# Reading a Protein Interface, One Substitution at a Time

The target is the DUF7793 domain-containing protein from Solemya velesiana gill symbiont. The binder is a minibinder of 81 residues.

Target sequence: METLETGKVRITPEENQYLLFTLYNDGEVTSDDMSDIREYLAQFDGKVSLLVLRESYYSFSSEALLIMTREAGSMINAVAYVDRSPQDKLLSEYAEKTYLRNIPVQSFQSQDEAASWFEQYGPLPSRL

Starting binder: SEEDEIAEIVIEELEEAVEEGGSDSEVRYLFQILKHALPNVDNREILQKVEEAVRKVLDSYDDELVRKKAERILELLEEHQ

The two are predicted to dock like this:
């Protein structure tokens, strides 16, 4: 399956079950980056599950956060985080309560636990 | 509180970044964490240390986004009263 890399974000399909959403660049994720992400997610004939991996000093612009608030529910089944520190937990809770408030969000200690949680949503949809 | 503890860690990391020349991105990330924790930080000594650390960043960093986020934190501290 095709991987997206925007210079800020990498999206990798994982065993036809969910997408790994890796925040690997220290820069700010902007509305332009969100356009690339939207195009990638639009390739699927249905909603996808996302596991977010924090590998950088990332941030989101206010405009990117507004886009997430408005659009996540139409494209995404659920978001999982792997929290490795109290700081990660705080960021995950903030996301859950604010810009991801319209979809299921849950934190785990491992990628395997998140993968098990995603089983309820079925495999990735067919590509359009 | 847990937020008090997180704020103390972030203060130390901000001060270390200022002393060692940490990147603009590191400082912005630390400010993001601090901004989310502050509404639940009750300890006045910690709040004072936050203000002091933020002002050190303003004295050391020229990046416009770093400065914008620092000023936002100072506004939140005023609103905390």
């Amino acid at each position: 399956m095709e991987t997206l890399e925007t210079g800020k974000v990498r999206i990798t399909p994982e065993e036809n079950q969910y997408l790994l959403f890796t925040l690997y660049n220290d820069g700010e994720v902007t509305s332009d980056d969100m356009s690339d992400i939207r195009e990638y997610l639009a390739q699927f004939d249905g909603k996808v599950s996302l596991l977010v991996l924090r590998e950088s000093y990332y941030s989101f612009s206010s405009e990117a956060l507004l886009i997430m608030t408005r659009e996540a529910g139409s494209m995404i089944n659920a978001v999982a985080y792997v929290d490795r520190s109290p700081q990660d937990k705080l960021l995950s809770e903030y996301a859950e309560k604010t810009y991801l408030r319209n979809i299921p969000v849950q934190s785990f200690q491992s990628q395997d636990e998140a993968a098990s949680w995603f089983e309820q949503y079925g495999p990735l949809p067919s590509r359009l | 509180s847990e937020e008090d503890e997180i704020a103390e860690i972030v203060i130390e990391e901000l001060e270390e970044a200022v002393e060692e020349g940490g990147s603009d991105s590191e400082v912005r990330y630390l400010f993001q964490i601090l901004k989310h924790a502050l509404p639940n930080v009750d300890n006045r000594e910690i709040l004072q240390k936050v203000e002091e650390a933020v002002r050190k960043v303003l004295d050391s960093y020229d990046d416009e986004l770093v400065r914008k986020k620092a000023e936002r934190i100072l506004e939140l501290l005023e609103e905390h009263q």

The structures and binding effects described here all come from computation; none has been measured.

The target's site has two parts. One is a helix whose exposed face includes Pro86, Gln87, Lys89, Leu90, Leu91, Glu93 and Tyr94: a greasy strip with charges beside it. The other is a pair of loops, Asp26 to Glu28 and Tyr57 to Phe60, which offer acidic and aromatic groups. In the starting design, binder helix 1 places Ile6 against target Pro86 and Leu90. Helix 2 supplies most of the rest: Ser25 meets Asp26, Glu26 meets Tyr57, Tyr29 spans Tyr57, Tyr58 and Leu91, and Ile33 and His36 lie along the target helix.

Each variant below is compared with the best design so far, which at first is the starting design.

## 1. Binder positions 2 and 36

Problem: The variant carries Glu2→Phe + His36→Phe. Glu2, in helix 1, only grazes target Pro86 and Lys89; His36, in helix 2, rests on Leu90 and Tyr94. Explain what the pair does to predicted binding.

Solution: It is predicted to enhance binding by a large margin, and both substitutions are carried forward. Phe2 now covers Lys89 and Leu90, while Phe36 reaches Leu90, Leu91 and Tyr94. The likely reason is added greasy, aromatic surface against a greasy strip, though the two changes cannot be credited separately.

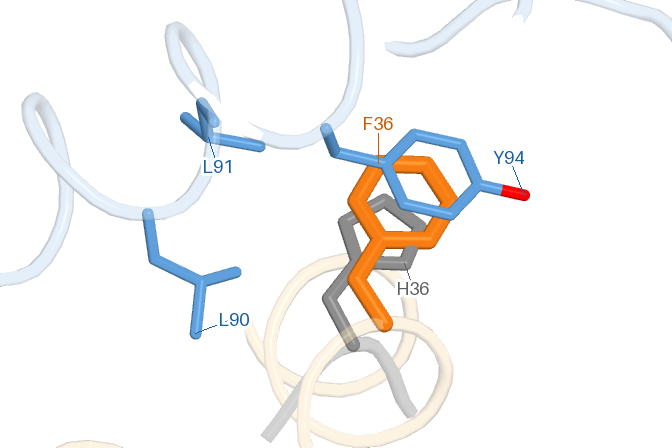
Close-up of His36→Phe, with the old side chain gray, the new one orange and target residues Leu90, Leu91 and Tyr94 blue. These views use one predicted model apiece and draw its polar contacts as dashes; only those that persist from model to model count as bonds in the text.

## 2. Binder positions 2 and 6

Problem: The variant carries Phe2→Arg + Ile6→Leu. Phe2 packs against target Lys89 and Leu90, and Ile6 against Pro86 and Leu90. Does the pair render the binder less effective at binding the target, as modelled?

Solution: Yes, much less effective by prediction, so the best design so far stands. Arg2 forms a salt bridge with target Glu93 but sits near Lys89, which is also positive. Leu6 touches Gln87 and Leu90. Losing the greasy contact at position 2 probably costs more than the salt bridge returns, although Leu6 may share the blame.

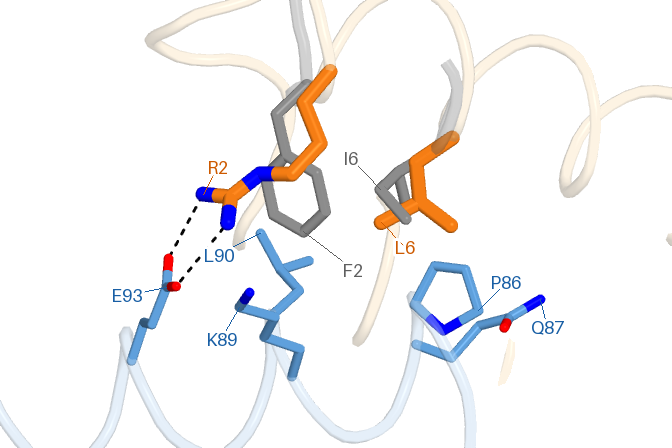
Close-up of Phe2→Arg and Ile6→Leu, with target residues Pro86, Gln87, Lys89, Leu90 and Glu93.

## 3. Binder positions 2 and 29

Problem: The variant carries Phe2→Lys + Tyr29→Glu. Phe2 covers target Lys89 and Leu90; Tyr29, in helix 2, lies against Tyr57, Tyr58 and Leu91. Is predicted binding impaired by the pair?

Solution: Yes, severely impaired, according to the model, and neither substitution is kept. The prediction no longer settles on a trustworthy placement, so there are no new contacts to read. Two greasy or aromatic surfaces have become charged, which plausibly hurts, but the share owed to each is unknown.

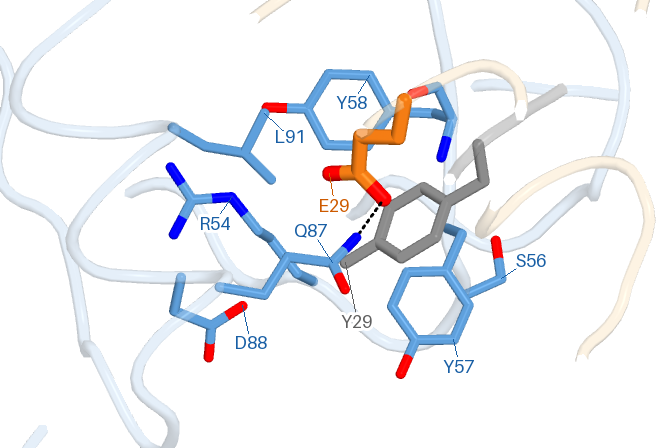
Close-up of Tyr29→Glu, with target residues Arg54, Ser56, Tyr57, Tyr58, Gln87, Asp88 and Leu91.

## 4. Binder positions 2 and 25

Problem: The variant carries Phe2→Ala + Ser25→Asn. Phe2 packs against target Lys89 and Leu90, and Ser25, in helix 2, against Asp26. Is it correct to say that this variant outperforms the best design so far in predicted binding?

Solution: Incorrect; it is expected to underperform by a wide margin, and the best design so far is unchanged. Ala2 makes no lasting contact with the target, whereas Asn25 still meets Asp26. Ala is probably too small to replace Phe at position 2, but the Asn came along and could also matter.

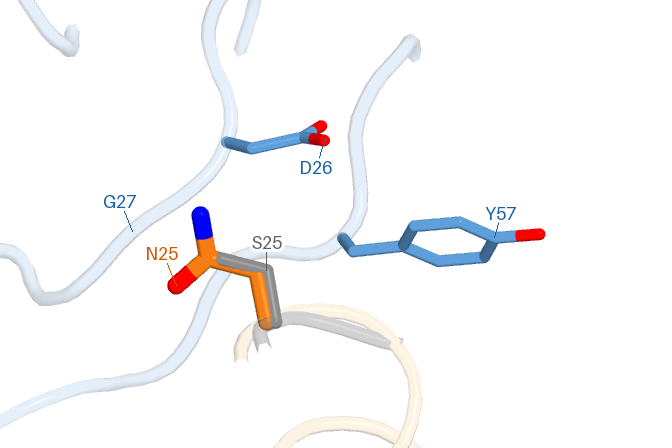
Close-up of Ser25→Asn, with target residues Asp26, Gly27 and Tyr57.

## 5. Binder positions 13 and 29

Problem: The variant carries Glu13→Asp + Tyr29→Glu. Glu13, in helix 1, hydrogen-bonds to target Gln87, and Tyr29 packs against Tyr57, Tyr58 and Leu91. Any predicted binding benefit from the pair?

Solution: None; the pair is a heavy liability in the computed ranking, and it is set aside. The complex is not placed with confidence. Glu13→Asp keeps the charge on a shorter side chain, while Tyr29→Glu swaps an aromatic ring for a charge, so the second looks the likelier culprit. This variant cannot prove it.

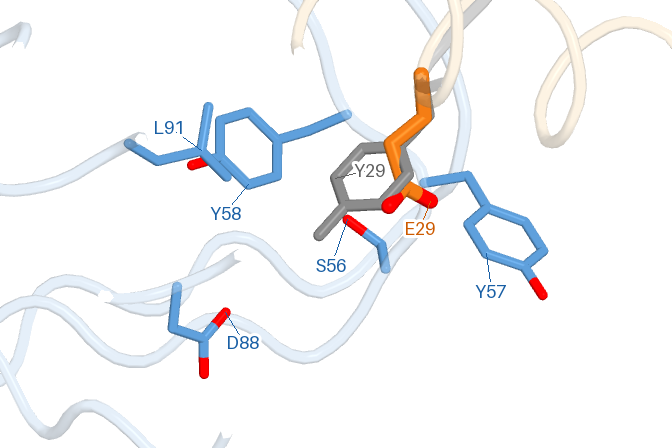
Close-up of Tyr29→Glu, the variant laid onto the earlier design's pose, with target residues Ser56, Tyr57, Tyr58, Asp88 and Leu91.

## 6. Binder position 37

Problem: The variant carries Ala37→Leu alone. Ala37, in helix 2, makes only slight contact with target Leu90. Kindly say what you would expect this substitution to do to the strength of binding, if anything.

Solution: Probably weaken it, and by a lot, if the prediction holds; Ala37 stays. A larger greasy residue near Leu90 might sound helpful, yet the model loses confidence in the pose. Perhaps the extra bulk does not fit, but with no reliable contacts that remains a guess.

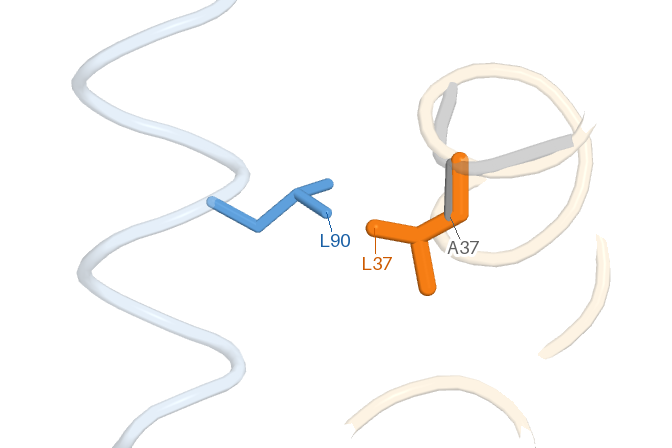
Close-up of Ala37→Leu, the variant laid onto the earlier design's pose, with target residue Leu90.

## 7. Binder positions 2 and 29 again

Problem: The variant carries Phe2→Lys + Tyr29→Phe. Phe2 lies on target Lys89 and Leu90; Tyr29 touches Tyr57, Tyr58 and Leu91. Explain what the pair does to predicted binding.

Solution: It is predicted to impair binding greatly, so the best design so far remains in place. Phe29 keeps all three of the Tyr's contacts, and Lys2 forms a salt bridge with target Glu93. Elsewhere, Gln32 loses its hydrogen bond to the backbone of Tyr58, and Phe36 loses Leu90. As with Arg2, a salt bridge does not appear to make up for the missing aromatic ring, though Phe29 is not cleared.

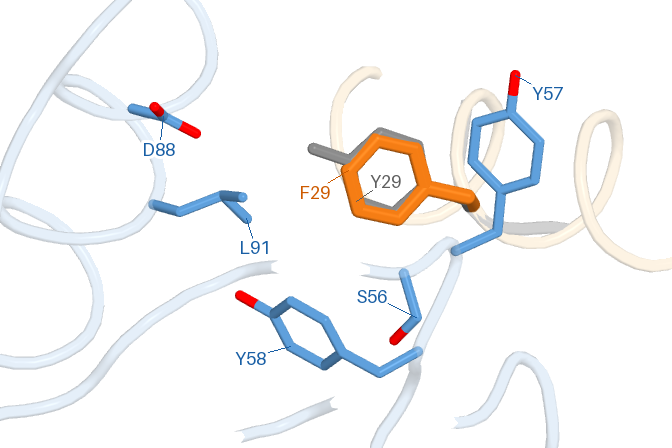
Close-up of Tyr29→Phe, with target residues Ser56, Tyr57, Tyr58, Asp88 and Leu91.

## 8. Binder positions 25 and 33

Problem: The variant carries Ser25→Ala + Ile33→Leu. Ser25 sits against target Asp26, and Ile33, in helix 2, against Gln87 and Leu91. Does the pair render the binder less effective in the model?

Solution: No, far more effective by prediction, and both substitutions join the best design so far. Ala25 still meets Asp26. Leu33 keeps Gln87 and Leu91 and adds Leu90, while Tyr29 gives up Tyr58. The extra greasy contact from Leu33 may help, but the gain belongs to the pair.

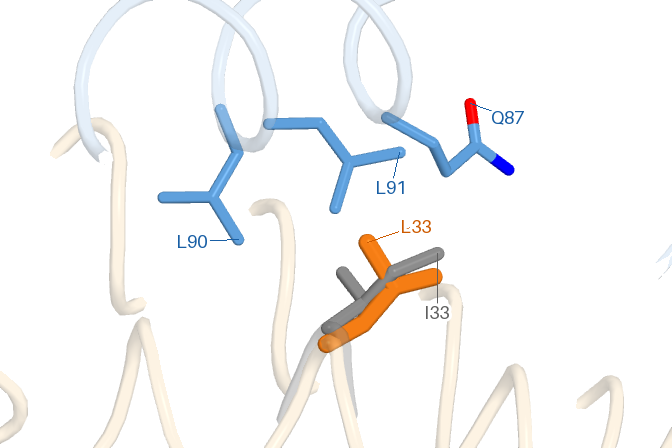
Close-up of Ile33→Leu, with target residues Gln87, Leu90 and Leu91.

## 9. Binder positions 2 and 29, with an aromatic kept

Problem: The variant carries Phe2→Tyr + Tyr29→Glu. Phe2 now packs against target Pro86, Lys89 and Leu90, and Tyr29 against Tyr57 and Leu91. Is predicted binding impaired?

Solution: Yes, strongly impaired in the computed ranking, and the variant is dropped. Tyr2 moves to Lys97 and hydrogen-bonds to Glu93. Glu29 still touches Tyr57 and Leu91 and gains hydrogen bonds to Gln87 and the backbone of Tyr58. Meanwhile Ile6 loses Pro86 and Leu33 loses Gln87. New polar contacts seem a poor trade for lost greasy ones.

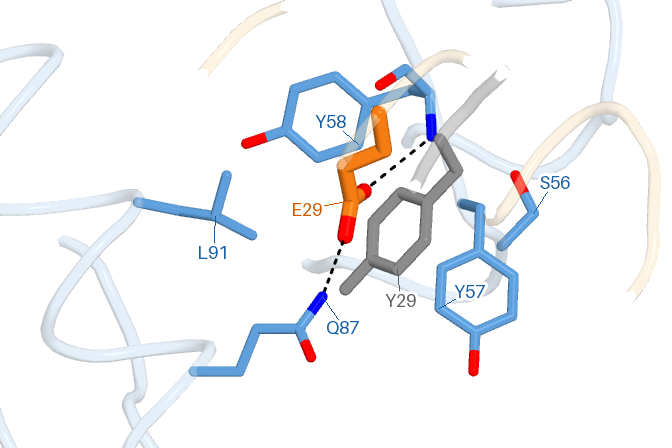
Close-up of Tyr29→Glu, with target residues Ser56, Tyr57, Tyr58, Gln87 and Leu91.

## 10. Binder position 65

Problem: The variant carries Leu65→Gln alone. Leu65, in helix 4, packs against target Glu28. Is it correct to say that this variant outperforms the best design so far in predicted binding?

Solution: Incorrect; it is predicted to underperform, plainly though not drastically. Leu65 is retained. Gln65 holds no steady contact with the target, so the loss of packing at this edge is the likely reason.

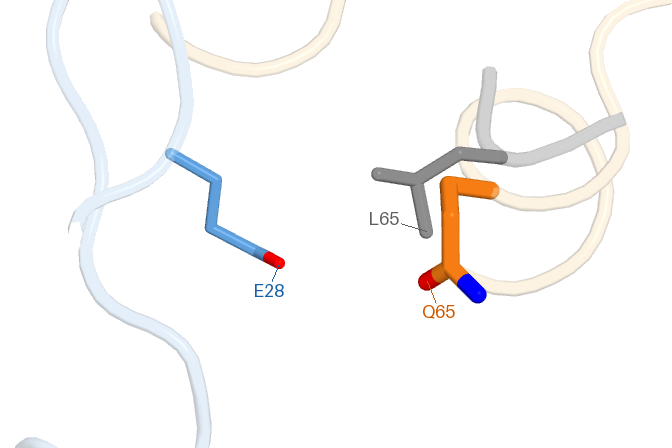
Close-up of Leu65→Gln, with target residue Glu28.

## 11. Binder position 33

Problem: The variant carries Leu33→Trp alone. Leu33 packs against target Gln87, Leu90 and Leu91. Any predicted binding benefit?

Solution: None; it is a serious liability in the model, and Leu33 stays. No dependable pose emerges. Trp is greasy too, so its much greater size is the likelier problem.

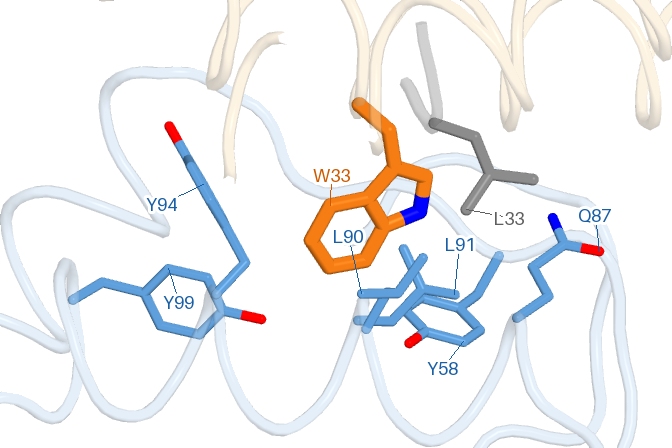
Close-up of Leu33→Trp, with target residues Tyr58, Gln87, Leu90, Leu91, Tyr94 and Tyr99.

## 12. Binder position 3

Problem: The variant carries Glu3→Tyr alone. Glu3, in helix 1, just brushes target Leu90. Kindly say what you would expect this to do to the strength of binding, if anything.

Solution: Probably nothing; the prediction is about level, and Glu3 is kept. Tyr3 does pack against Leu90 and hydrogen-bond to Glu93. The contacts alone do not explain why these additions bring no gain.

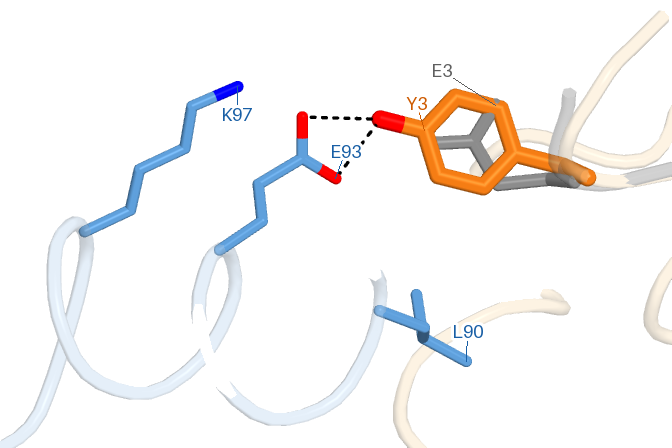
Close-up of Glu3→Tyr, with target residues Leu90, Glu93 and Lys97.

## 13. Binder position 25

Problem: The variant carries Ala25→Asn alone. Ala25 packs against target Asp26. Explain what the substitution does to predicted binding.

Solution: It is predicted to impair binding badly, and Ala25 remains. The model offers no firm placement. Asn is bulkier and more polar than Ala, and either property could be at fault here.

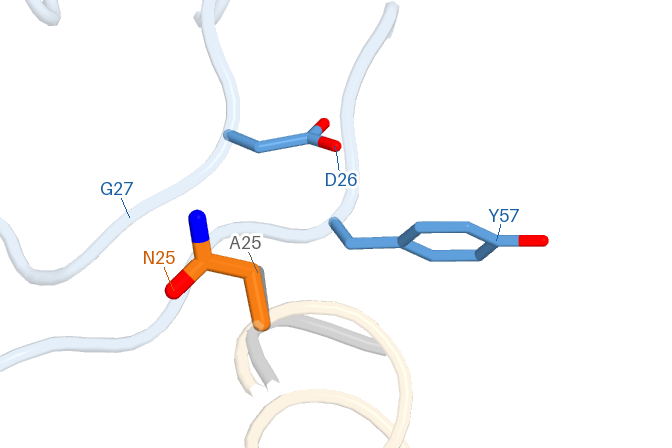
Close-up of Ala25→Asn, the variant laid onto the earlier design's pose, with target residues Asp26, Gly27 and Tyr57.

## 14. Binder position 36

Problem: The variant carries Phe36→Ile alone. Phe36 packs against target Leu90, Leu91 and Tyr94. Does it render the binder less effective, as modelled?

Solution: No; about equally effective by prediction, so Phe36 simply stays. Ile36 keeps Leu90 and Tyr94 but not Leu91. Tyr29 regains Tyr58, while Gln32 loses a hydrogen bond to the backbone of Phe60. One greasy side chain probably stands in well enough for another.

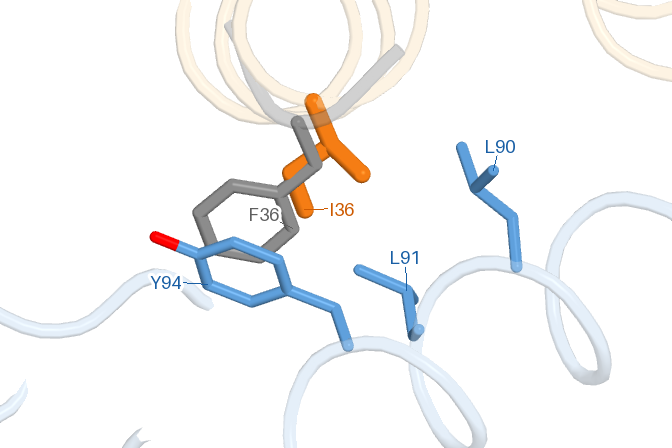
Close-up of Phe36→Ile, with target residues Leu90, Leu91 and Tyr94.

## 15. Binder positions 25 and 26

Problem: The variant carries Ala25→Ser + Glu26→Asn. Ala25 meets target Asp26, and Glu26, its neighbor in helix 2, packs against Tyr57. Is predicted binding impaired?

Solution: Yes, heavily impaired by the model's estimate, and neither change is adopted. The pose is not reliable enough to yield contacts. Asn26 is shorter than Glu and lacks its charge, which may matter, but the pair does not separate its effect from that of Ser25.

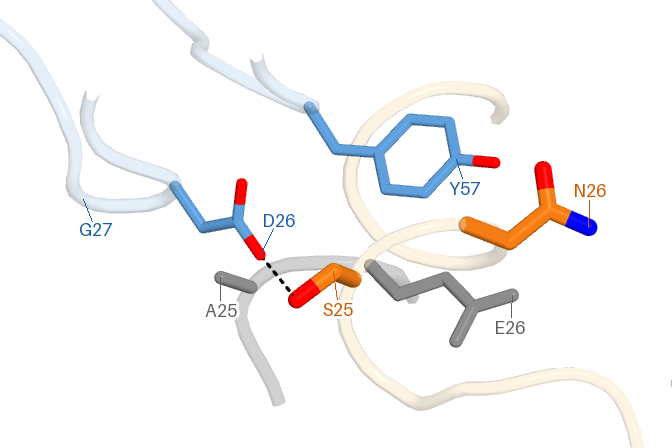
Close-up of Ala25→Ser and Glu26→Asn, with target residues Asp26, Gly27 and Tyr57.

## 16. Binder positions 25 and 36

Problem: The variant carries Ala25→Met + Phe36→Ile. Ala25 packs against target Asp26, and Phe36 against Leu90, Leu91 and Tyr94. Is it correct to say that this variant outperforms the best design so far in predicted binding?

Solution: Incorrect; it is expected to fall far short, and the best design so far holds. Again the pose is uncertain. Since Phe36→Ile alone is predicted to be nearly neutral, suspicion falls on Met25, probably because of its size.

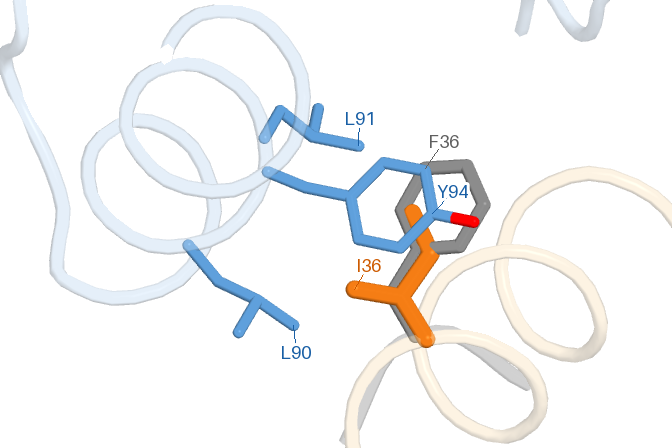
Close-up of Phe36→Ile, the variant laid onto the earlier design's pose, with target residues Leu90, Leu91 and Tyr94.

## 17. Binder position 28

Problem: The variant carries Arg28→Glu alone. Arg28, in helix 2, scarcely reaches target Gly27. Any predicted binding benefit?

Solution: Yes, a plain predicted benefit, and the substitution is carried forward. The binder's Glu28 makes only faint contact with the target's own Glu28 and Ser59. Elsewhere, binder Lys69, in helix 4, gains a hydrogen bond to Ser59. That may contribute, but the contacts do not fully explain the gain.

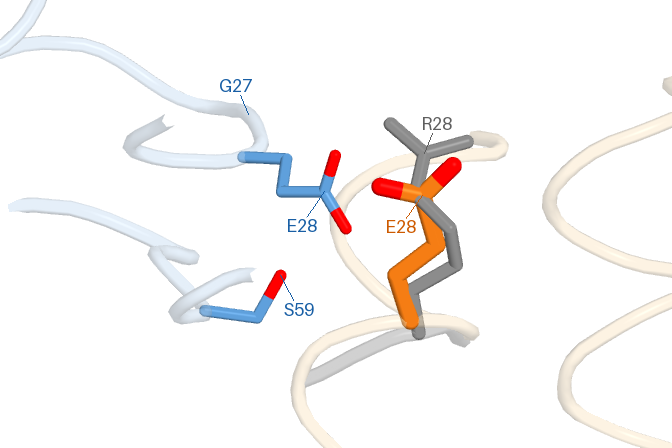
Close-up of Arg28→Glu, with target residues Gly27, Glu28 and Ser59.

## The overall best design

This last variant is the overall best. It differs from the start by Glu2→Phe, Ser25→Ala, Arg28→Glu, Ile33→Leu and His36→Phe, and is predicted to bind far better.

Final binder: SFEDEIAEIVIEELEEAVEEGGSDAEVEYLFQLLKFALPNVDNREILQKVEEAVRKVLDSYDDELVRKKAERILELLEEHQ

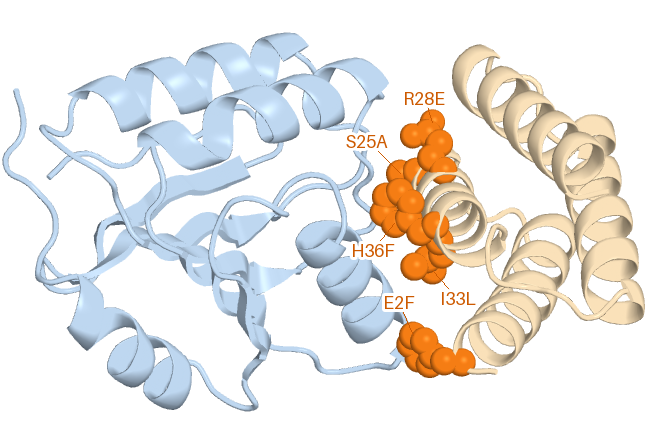
The whole final complex, target pale blue and binder pale orange, with the side chains that differ from the start shown as orange spheres.

## What this target wants from a binder

The predictions favor a greasy face on binder helices 1 and 2, laid along the target helix around Leu90 and Leu91. Position 2 carries Phe in the final design; Arg, Lys, Ala and Tyr all appear in much poorer variants, though always beside another substitution. Ile6 supports it on Pro86 and Leu90. Position 33 favors Leu, and Trp alone is predicted to be very harmful. Position 36 wants a greasy side chain, with Phe and Ile about equal.

Against the loops, position 25 favors something small: Ala serves, Asn alone fares badly, and Met is suspect. Tyr29 is best left alone, since every variant that changes it does much worse, though never by itself. Leu65 earns its place beside target Glu28, and Gln32 and Lys69 add polar contacts with the Tyr57 to Phe60 loop.

What to avoid is trading greasy contact for charge at position 2, or adding bulk where the fit seems tight, as at positions 25, 33 and 37. A new salt bridge or hydrogen bond is no guarantee of a better prediction.